A phenylalanine near the end of a target helix stands out at this site, with side chains from two helices of an 80-residue minibinder gathered around it. The target is a HicB-like antitoxin domain-containing protein from Planctomycetota, possibly just one domain of it.

Target sequence: MQSKDLTKILKEDVLRKAEKIVAGYKITIEPNQRFSFVGSAVEFPTVLGRGKTQEECLKDTQEALKVAAATMLHFGGNPPKPAPAQSRTEQVNVRVTSAEKDLMTKAAKSLGFRGVGDFIRNTIMECVKSITGA

Starting binder: MFEALEKFLEDFDEDEKEAFESFLHRFLNMLNLAKELMKFVKKKGDPEERKELEKKVVAFLKKYLDKILKDFMAKLSENQ

Structure prediction before any mutation:
Amino acid sequence: MQSKDLTKILKEDVLRKAEKIVAGYKITIEPNQRFSFVGSAVEFPTVLGRGKTQEECLKDTQEALKVAAATMLHFGGNPPKPAPAQSRTEQVNVRVTSAEKDLMTKAAKSLGFRGVGDFIRNTIMECVKSITGA
Amino acid sequence: MFEALEKFLEDFDEDEKEAFESFLHRFLNMLNLAKELMKFVKKKGDPEERKELEKKVVAFLKKYLDKILKDFMAKLSENQ
């Protein structure tokens, strides 16, 4: 529905490109009291879909992601890459004090991260994106 | 104004409430997309290029908003 009315602005080749990117996204569908189901992608979590059934929710989520990704491509931006294309194969080692580790662990927990590693990576990558524009 | 919104929503039937929730969902998606696009705009180094890109993005977002608002209003008219 959304992409149909925006196709006058978003060309078919851009929409097709976005669809291929979105096909690689990890989409999760969860029950929600305000909507029957809510969908989201791990790679692009600010875009949400909804539906009364899981099938409707999946289709709406994919369409919303396609529109968002296509819009970013249209303006010369880059939508998030699918997570499998960016597997974590590299390791960086840093020694910290016991006090530093304790503080990082507490911060990770209070901010809702699974563990200190996820907290470090997410926080540092946000800083990197702020500096480099990526 | 808050009370007016609550009163406006009280008179909606189930289909109209669903239409409004769908509009809110689409609107939130649009706002998040706008945030991402403006981050991209601000990364442009040339001030004139940044200004022109910003104008194009805003014009697109206005069309986006108009579309989701028209879809919502059309849903309300169907129930009349």
């Amino acid at each position: 529905m959304q992409s149909k009315d925006l196709t006058k602005i978003l060309k078919e080749d851009v929409l097709r490109k976005a669809e291929k990117i979105v096909a690689g996204y990890k989409i999760t569908i969860e029950p929600n009291q305000r909507f029957s189901f809510v969908g989201s992608a791990v790679e692009f979590p600010t875009v949400l879909g909804r539906g009364k059934t899981q099938e409707e929710c999946l289709k709406d989520t994919q369409e919303a992601l396609k529109v968002a990704a296509a819009t970013m491509l249209h303006f010369g931006g880059n939508p998030p890459k699918p997570a499998p294309a960016q597997s974590r194969t590299e390791q960086v080692n840093v020694r910290v004090t016991s006090a530093e580790k304790d503080l990082m662990t507490k911060a990770a927990k209070s901010l809702g991260f699974r563990g200190v590693g996820d907290f470090i990576r997410n926080t540092i990558m946000e800083c990197v994106k702020s500096i480099t524009g990526a | 104004m808050f009370e007016a919104l609550e009163k406006f929503l009280e008179d909606f039937d189930e289909d109209e409430k669903e239409a409004f929730e769908s509009f809110l969902h689409r609107f939130l998606n649009m706002l998040n997309l706008a945030k991402e696009l403006m981050k991209f705009v601000k990364k442009k180094g040339d001030p004139e290029e940044r200004k022109e890109l910003e104008k194009k993005v805003v014009a697109f977002l206005k069309k986006y908003l108009d579309k989701i608002l028209k879809d919502f209003m059309a849903k309300l008219s169907e129930n009349q």

Every structure and binding outcome here comes from computation, not measurement.

That phenylalanine is the target's Phe75. Binder helix 2 runs toward it from the target strand carrying Arg50, while helix 3 continues past it to the target's Ile9 and Leu6. Each trial mutates the incumbent, our best design so far. Mutated residues are always the binder's, and the partners they touch are the target's.

## Trial 1: Positions 22 and 60

We change Ser22 to Arg and Phe60 to Glu. The serine hydrogen-bonds to Arg50, and the ring lies against Ile9, Leu10, Thr71 and Phe75. The predicted verdict is worsened binding, so the starting design stays. The variant cannot be placed reliably, but charge repulsion at Arg50 and a carboxylate among hydrophobic groups are both plausible costs.

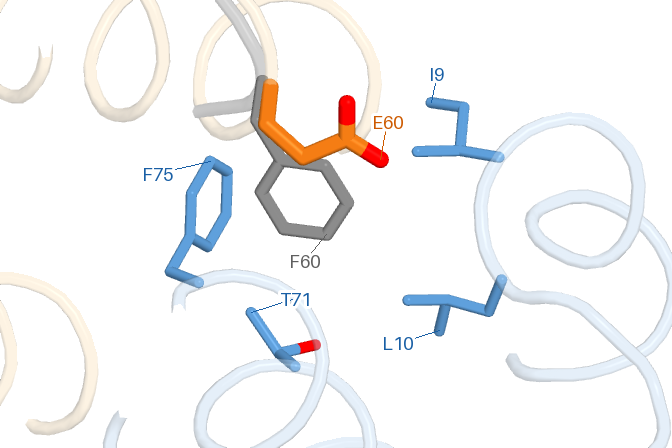
Phe60 to Glu, overlaid on the earlier pose, with the old side chain gray, the new one orange, and target Ile9, Leu10, Thr71 and Phe75 blue. Throughout, dashed lines are the polar contacts of just the one model drawn; the text follows the consensus of the predictions, so the two can differ.

## Trial 2: Position 60

Now Phe60 to Val replaces that same ring, alone. The variant is predicted to bind far better and becomes the incumbent. Valine keeps Ile9 and Phe75. Binder Tyr64 trades Val67 for Met1 and Ile9, and binder Glu21 gains a salt bridge to Arg34. Perhaps the smaller hydrophobic group lets helix 3 settle more comfortably.

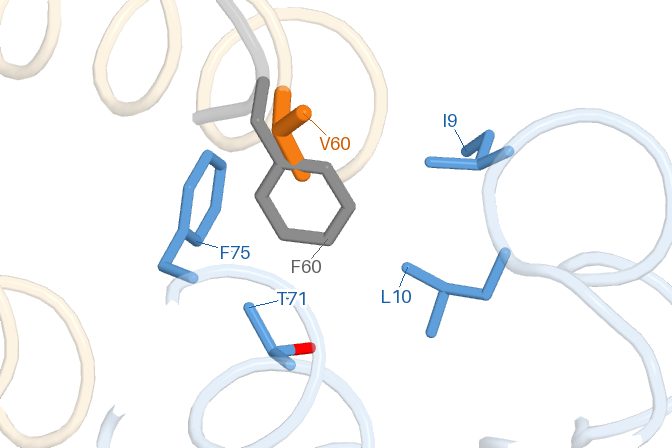
Phe60 to Val beside target Ile9, Leu10, Thr71 and Phe75.

## Trial 3: Positions 32 and 60

Asn32 to Leu replaces an amide bonded to the backbone of Thr46, and Val60 to Leu enlarges the group on Ile9 and Phe75. The pair leaves the modelled hold looser, and we drop it. Both leucines keep those neighbours, but the hydrogen bond disappears and binder Asn29 loses Val47. Either the missing bond or the added bulk could be responsible.

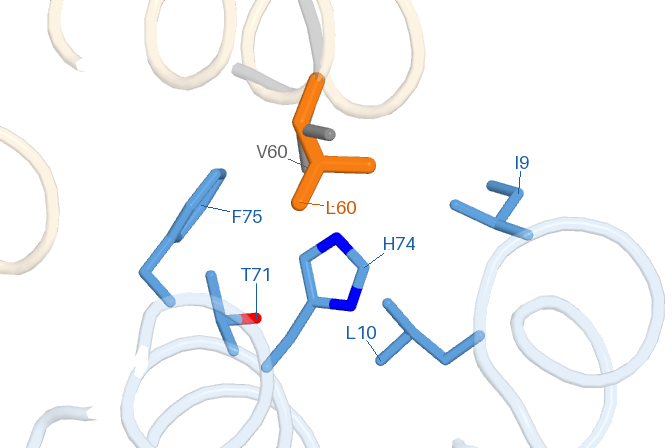
Val60 to Leu with target Ile9, His74 and Phe75.

## Trial 4: Positions 64 and 67

Tyr64 touches Met1, Leu6 and Ile9 and hydrogen-bonds to Thr71, while Lys67 touches Met1 and pairs with Asp5. If you change Tyr64 to Met and Lys67 to Ala, predicted binding goes down, so the incumbent stands. Methionine reaches only Leu6 and Thr71, and alanine meets Asp5 without a salt bridge. Either loss may matter.

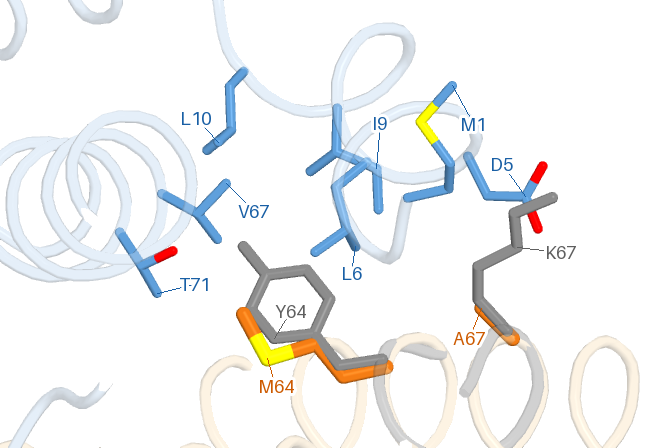
Tyr64 to Met and Lys67 to Ala facing target Met1, Asp5, Leu6, Ile9 and Thr71.

## Trial 5: Positions 18 and 25

Glu18 grazes Arg50 and Lys52, and His25 rests on Leu48 and Arg50. Introduced together, Glu18 to Asp and His25 to Leu give an improved computed affinity, and both carry forward. Aspartate forms a salt bridge with Arg50 and touches Lys52, leucine lies along Leu48, Gly49 and Arg50, and binder Tyr64 regains Val67. Charge pairing, nonpolar cover for the strand, or both may help.

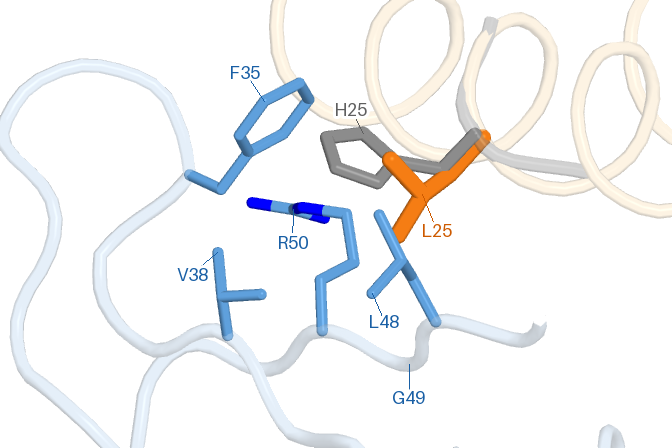
His25 to Leu over target Phe35, Leu48, Gly49 and Arg50.

## Trial 6: Positions 33 and 40

Leu33 to Asn alters the contact with Ala68 and Thr71, and Phe40 to Leu the one with Phe75, Gly76 and Gly77. The computed verdict is greatly worsened binding, and neither is kept. Asparagine loses Ala68, and leucine loses Gly76. A polar amide probably suits this helix face poorly, though we cannot separate the mutations.

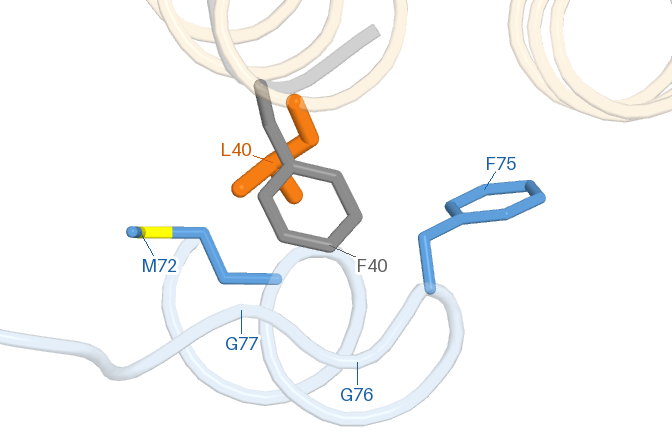
Phe40 to Leu near target Met72, Phe75, Gly76 and Gly77.

## Trial 7: Positions 21 and 64

Next come Glu21 to Asp and Tyr64 to Phe. The glutamate touches Arg34 and Phe35 and pairs with Arg50, and the tyrosine bonds to Thr71. This variant is expected to bind about equally, leaving the incumbent in place. Aspartate pairs with Arg34 instead. Phenylalanine loses Leu6 and the hydrogen bond but keeps the other packing, hinting that the hydroxyl is dispensable.

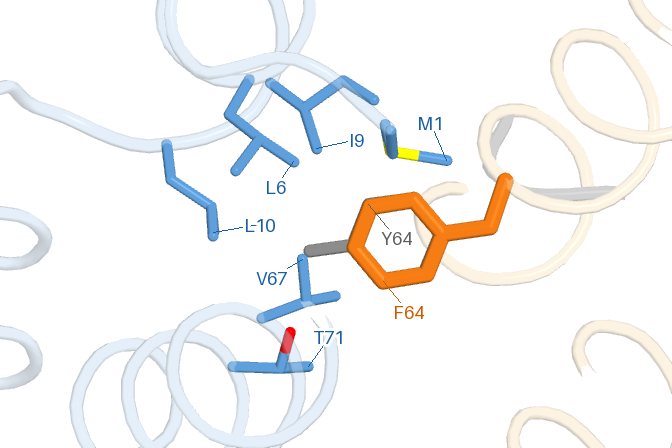
Tyr64 to Phe among target Met1, Leu6, Ile9, Val67 and Thr71.

## Trial 8: Position 56

Lys56 to Glu reverses the charge of a residue that only brushes Phe75. It leaves the predicted hold as it was and is not adopted. Glutamate does lean on the ring, but neither residue has a charged partner, which may explain the indifference.

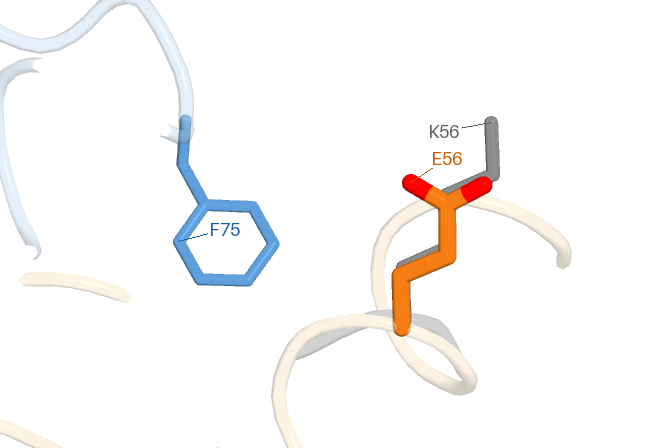
Lys56 to Glu beside target Phe75.

## Trial 9: Positions 9 and 22

Binder Leu9, in helix 1, has no lasting target contact, whereas Ser22 bonds to Arg50. If you change Leu9 to Met and Ser22 to Ile, computed binding stays put, as does the incumbent. Methionine remains off the interface. Isoleucine rests against Arg50, whose salt bridge to binder Glu21 is lost. New packing may offset the missing polar contacts.

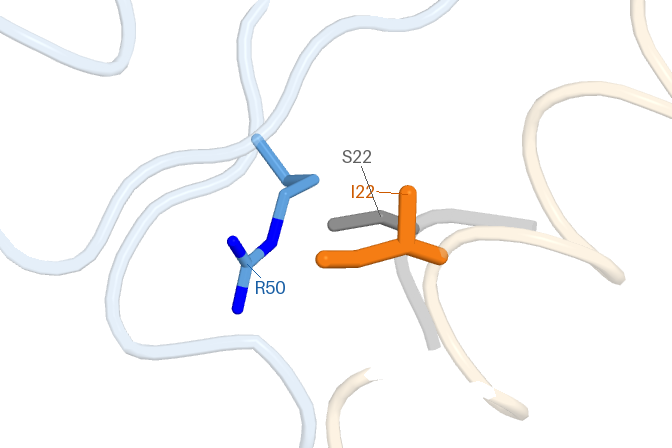
Ser22 to Ile next to target Arg50.

## Trial 10: Positions 60 and 64

Val60 sits on Ile9 and Phe75, and Tyr64 spans Met1, Leu6, Ile9, Val67 and Thr71. Together, Val60 to Ile and Tyr64 to Ile compromise predicted affinity and are discarded. Ile60 adds His74, but Ile64 scarcely reaches even Thr71. Losing the ring's broad contact seems the likelier cause.

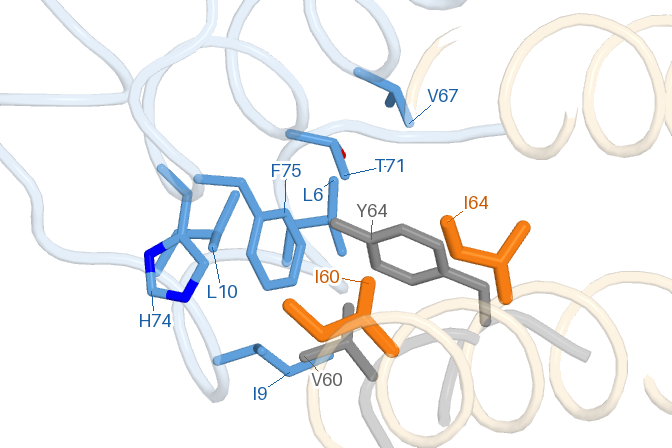
Val60 to Ile and Tyr64 to Ile with target Ile9, Val67, Thr71, His74 and Phe75.

## Trial 11: Position 36

Glu36 to His changes a helix 2 residue with no regular partner. The modelled verdict is steady binding, so we keep glutamate. Histidine makes a hydrogen bond to Thr46, which may do little more than replace one to water.

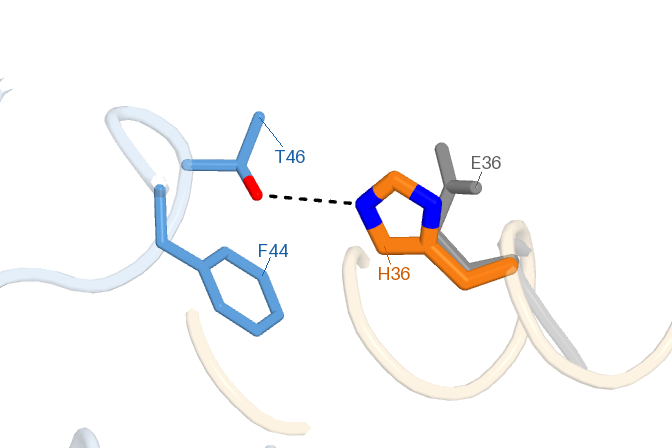
Glu36 to His near target Phe44 and Thr46.

## Trial 12: Positions 37 and 64

Leu37 to Ile reshapes the group on Met72 and Phe75, and Tyr64 to Asp removes the ring between Ile9 and Val67. The variant is predicted to bind far worse and is set aside. Isoleucine swaps Met72 for Thr71, aspartate touches only Leu6, and binder Lys67 loses its salt bridge to Asp5. A short, charged group likely fits the tyrosine's hydrophobic patch badly.

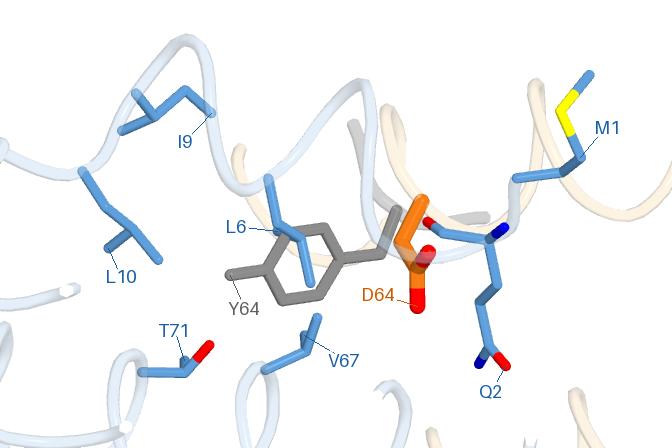
Tyr64 to Asp facing target Leu6, Ile9, Val67 and Thr71.

## Trial 13: Positions 15 and 40

Asp15 just skims Lys52, and Phe40 covers Phe75, Gly76 and Gly77. Asp15 to Met with Phe40 to Tyr leaves the expected hold about as it was, and neither carries forward. Methionine finds no stable partner. Tyrosine meets Met72 and Gly77 and bonds to the backbone of Asn78, possibly an even exchange.

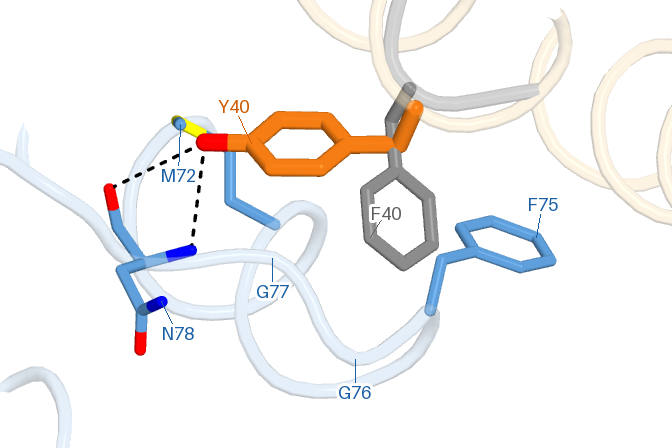
Phe40 to Tyr with target Met72, Phe75, Gly77 and Asn78.

## Trial 14: Positions 32 and 56

Asn32 bonds to the Thr46 backbone, and Lys56 sits at the fringe of Phe75. If you change Asn32 to Thr and Lys56 to Phe, predicted binding drops sharply, and the incumbent stays. No dependable pose emerges, so contacts cannot explain why. Threonine may be too short to make the asparagine's bond.

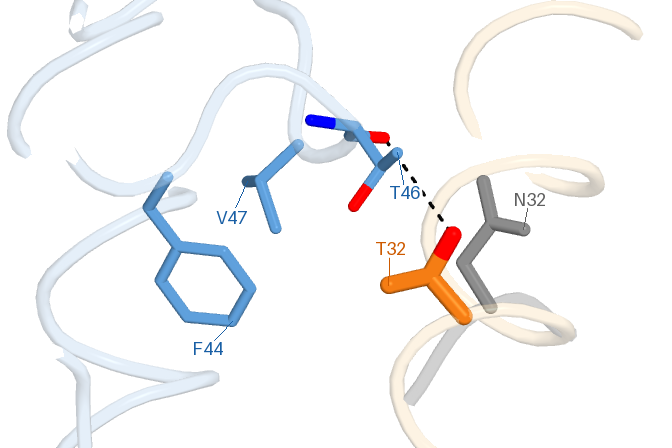
Asn32 to Thr near target Phe44, Thr46 and Val47.

## Trial 15: Positions 40 and 57

Phe40 and Val57 both touch Phe75. Introduced together, Phe40 to Tyr and Val57 to Phe severely compromise computed affinity, and both are dropped. Tyrosine leaves Phe75, touches Gly77 and bonds to the Gly76 backbone, while Phe57 still meets Phe75. Because tyrosine was tolerated in trial 13, crowding at position 57 is the stronger suspect.

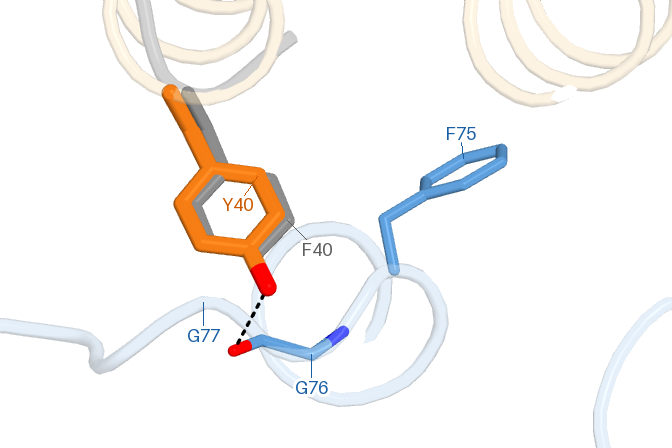
Phe40 to Tyr beside target Phe75, Gly76 and Gly77.

## Trial 16: Positions 40 and 53

Phe40 to Ile and Leu53 to Lys again replace neighbours of Phe75. The predicted verdict is improved binding, giving us a new incumbent. Isoleucine settles on Met72 and Gly77, and Lys53 hardly reaches Phe75. Binder Leu37 gains Thr71 and binder Lys56 gains Phe75, although binder Asp71 nears the like-charged Asp5. Less hydrophobic bulk here may allow a closer fit, but neither mutation is isolated.

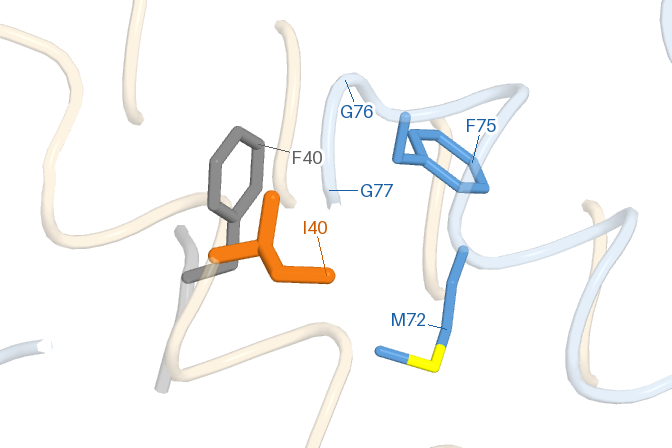
Phe40 to Ile, with the old binder overlaid on the new pose, near target Met72, Phe75, Gly76 and Gly77.

## Trial 17: Positions 25 and 29

Leu25 covers Phe35 and Leu48 through Arg50, while Asn29 touches Val47 and bonds to the Leu48 backbone. Leu25 to Trp with Asn29 to Lys leaves the modelled hold far looser, so we keep neither. The variant's placement is uncertain. An oversized ring and a lost backbone bond are reasonable guesses.

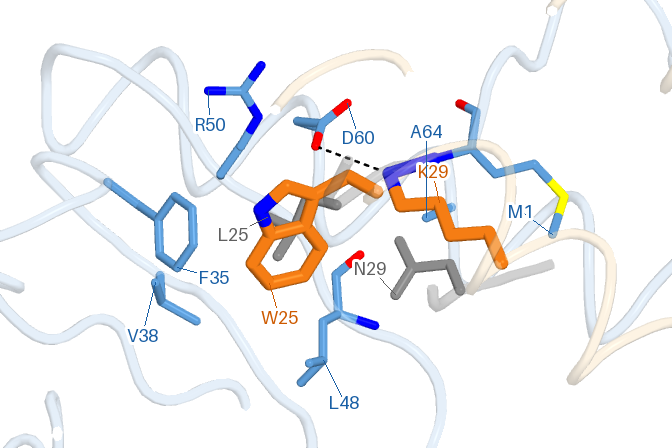
Leu25 to Trp and Asn29 to Lys with target Phe35, Leu48, Arg50 and Asp60.

## Trial 18: Positions 64 and 67

Tyr64 still bonds to Thr71 within its hydrophobic patch, and Lys67 pairs with Asp5. If you change Tyr64 to Phe and Lys67 to Ile, expected binding stays put, and the incumbent remains. The ring keeps Ile9, Val67 and Thr71, and isoleucine simply touches Asp5. Apparently neither the hydrogen bond nor the salt bridge is essential.

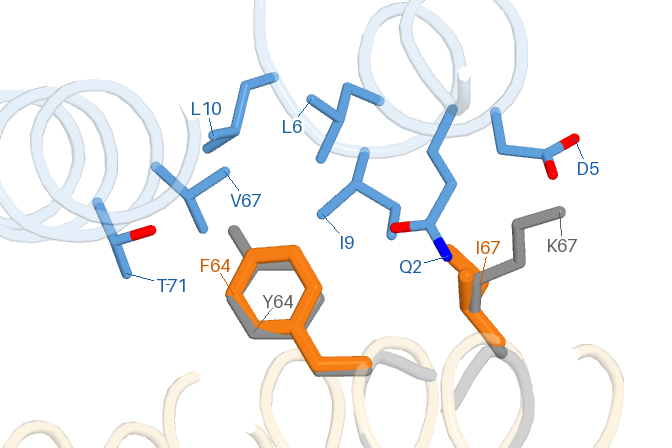
Tyr64 to Phe and Lys67 to Ile facing target Asp5, Ile9, Val67 and Thr71.

## Trial 19: Position 64

Tyr64 to Gln replaces the ring lying on Met1, Leu6, Ile9, Val67 and Thr71. Introduced alone, it lowers predicted affinity and is not kept. Glutamine preserves the Thr71 hydrogen bond but none of the packing, and binder Lys67 no longer rests against Asp5. Set beside phenylalanine, this suggests that the ring is what matters.

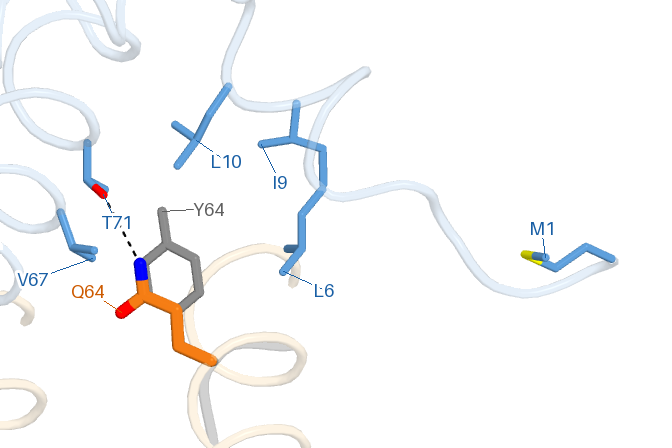
Tyr64 to Gln among target Met1, Leu6, Ile9, Val67 and Thr71.

## What this target wants

The best design comes from trial 16 and is predicted to bind far better than the start, with a confidently modelled interface. It carries Glu18 to Asp, His25 to Leu, Phe40 to Ile, Leu53 to Lys and Phe60 to Val.

Final binder: MFEALEKFLEDFDEDEKDAFESFLLRFLNMLNLAKELMKIVKKKGDPEERKEKEKKVVAVLKKYLDKILKDFMAKLSENQ

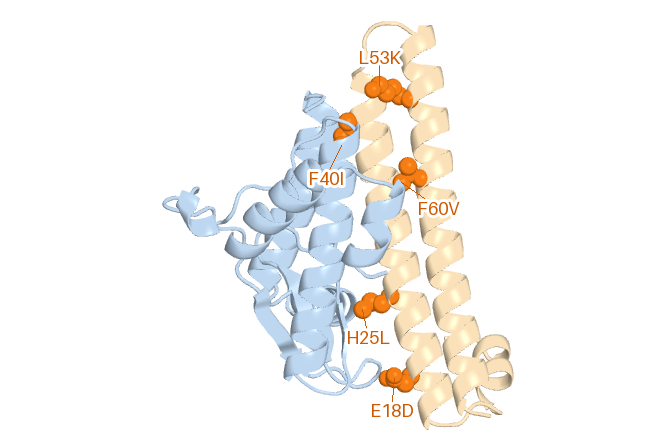
The final complex, with the target pale blue, the binder pale orange, and side chains that differ from the start as orange spheres.

On binder helix 3, the predictions favor a compact valine at 60 against target Ile9 and Phe75, and an aromatic ring at 64 against Ile9, Val67 and Thr71. These are the firmest lessons, because single mutations support them.

On helix 2, where the evidence comes mostly from paired mutations, they favor acidic residues at 18 and 21 facing the target's arginines, leucine at 25 over the strand, and asparagines at 29 and 32 bonding to its backbone. Aliphatic groups at 33, 37 and 40 then follow the target helix leading to Phe75. Binder positions 15, 36 and 67 appear more forgiving.

The predictions argue against losing the ring at 64, replacing either asparagine, putting polar groups at 33 or 60, and adding large rings at 25, 57 or 60. Around the target's Phe75, they favor side chains of modest size.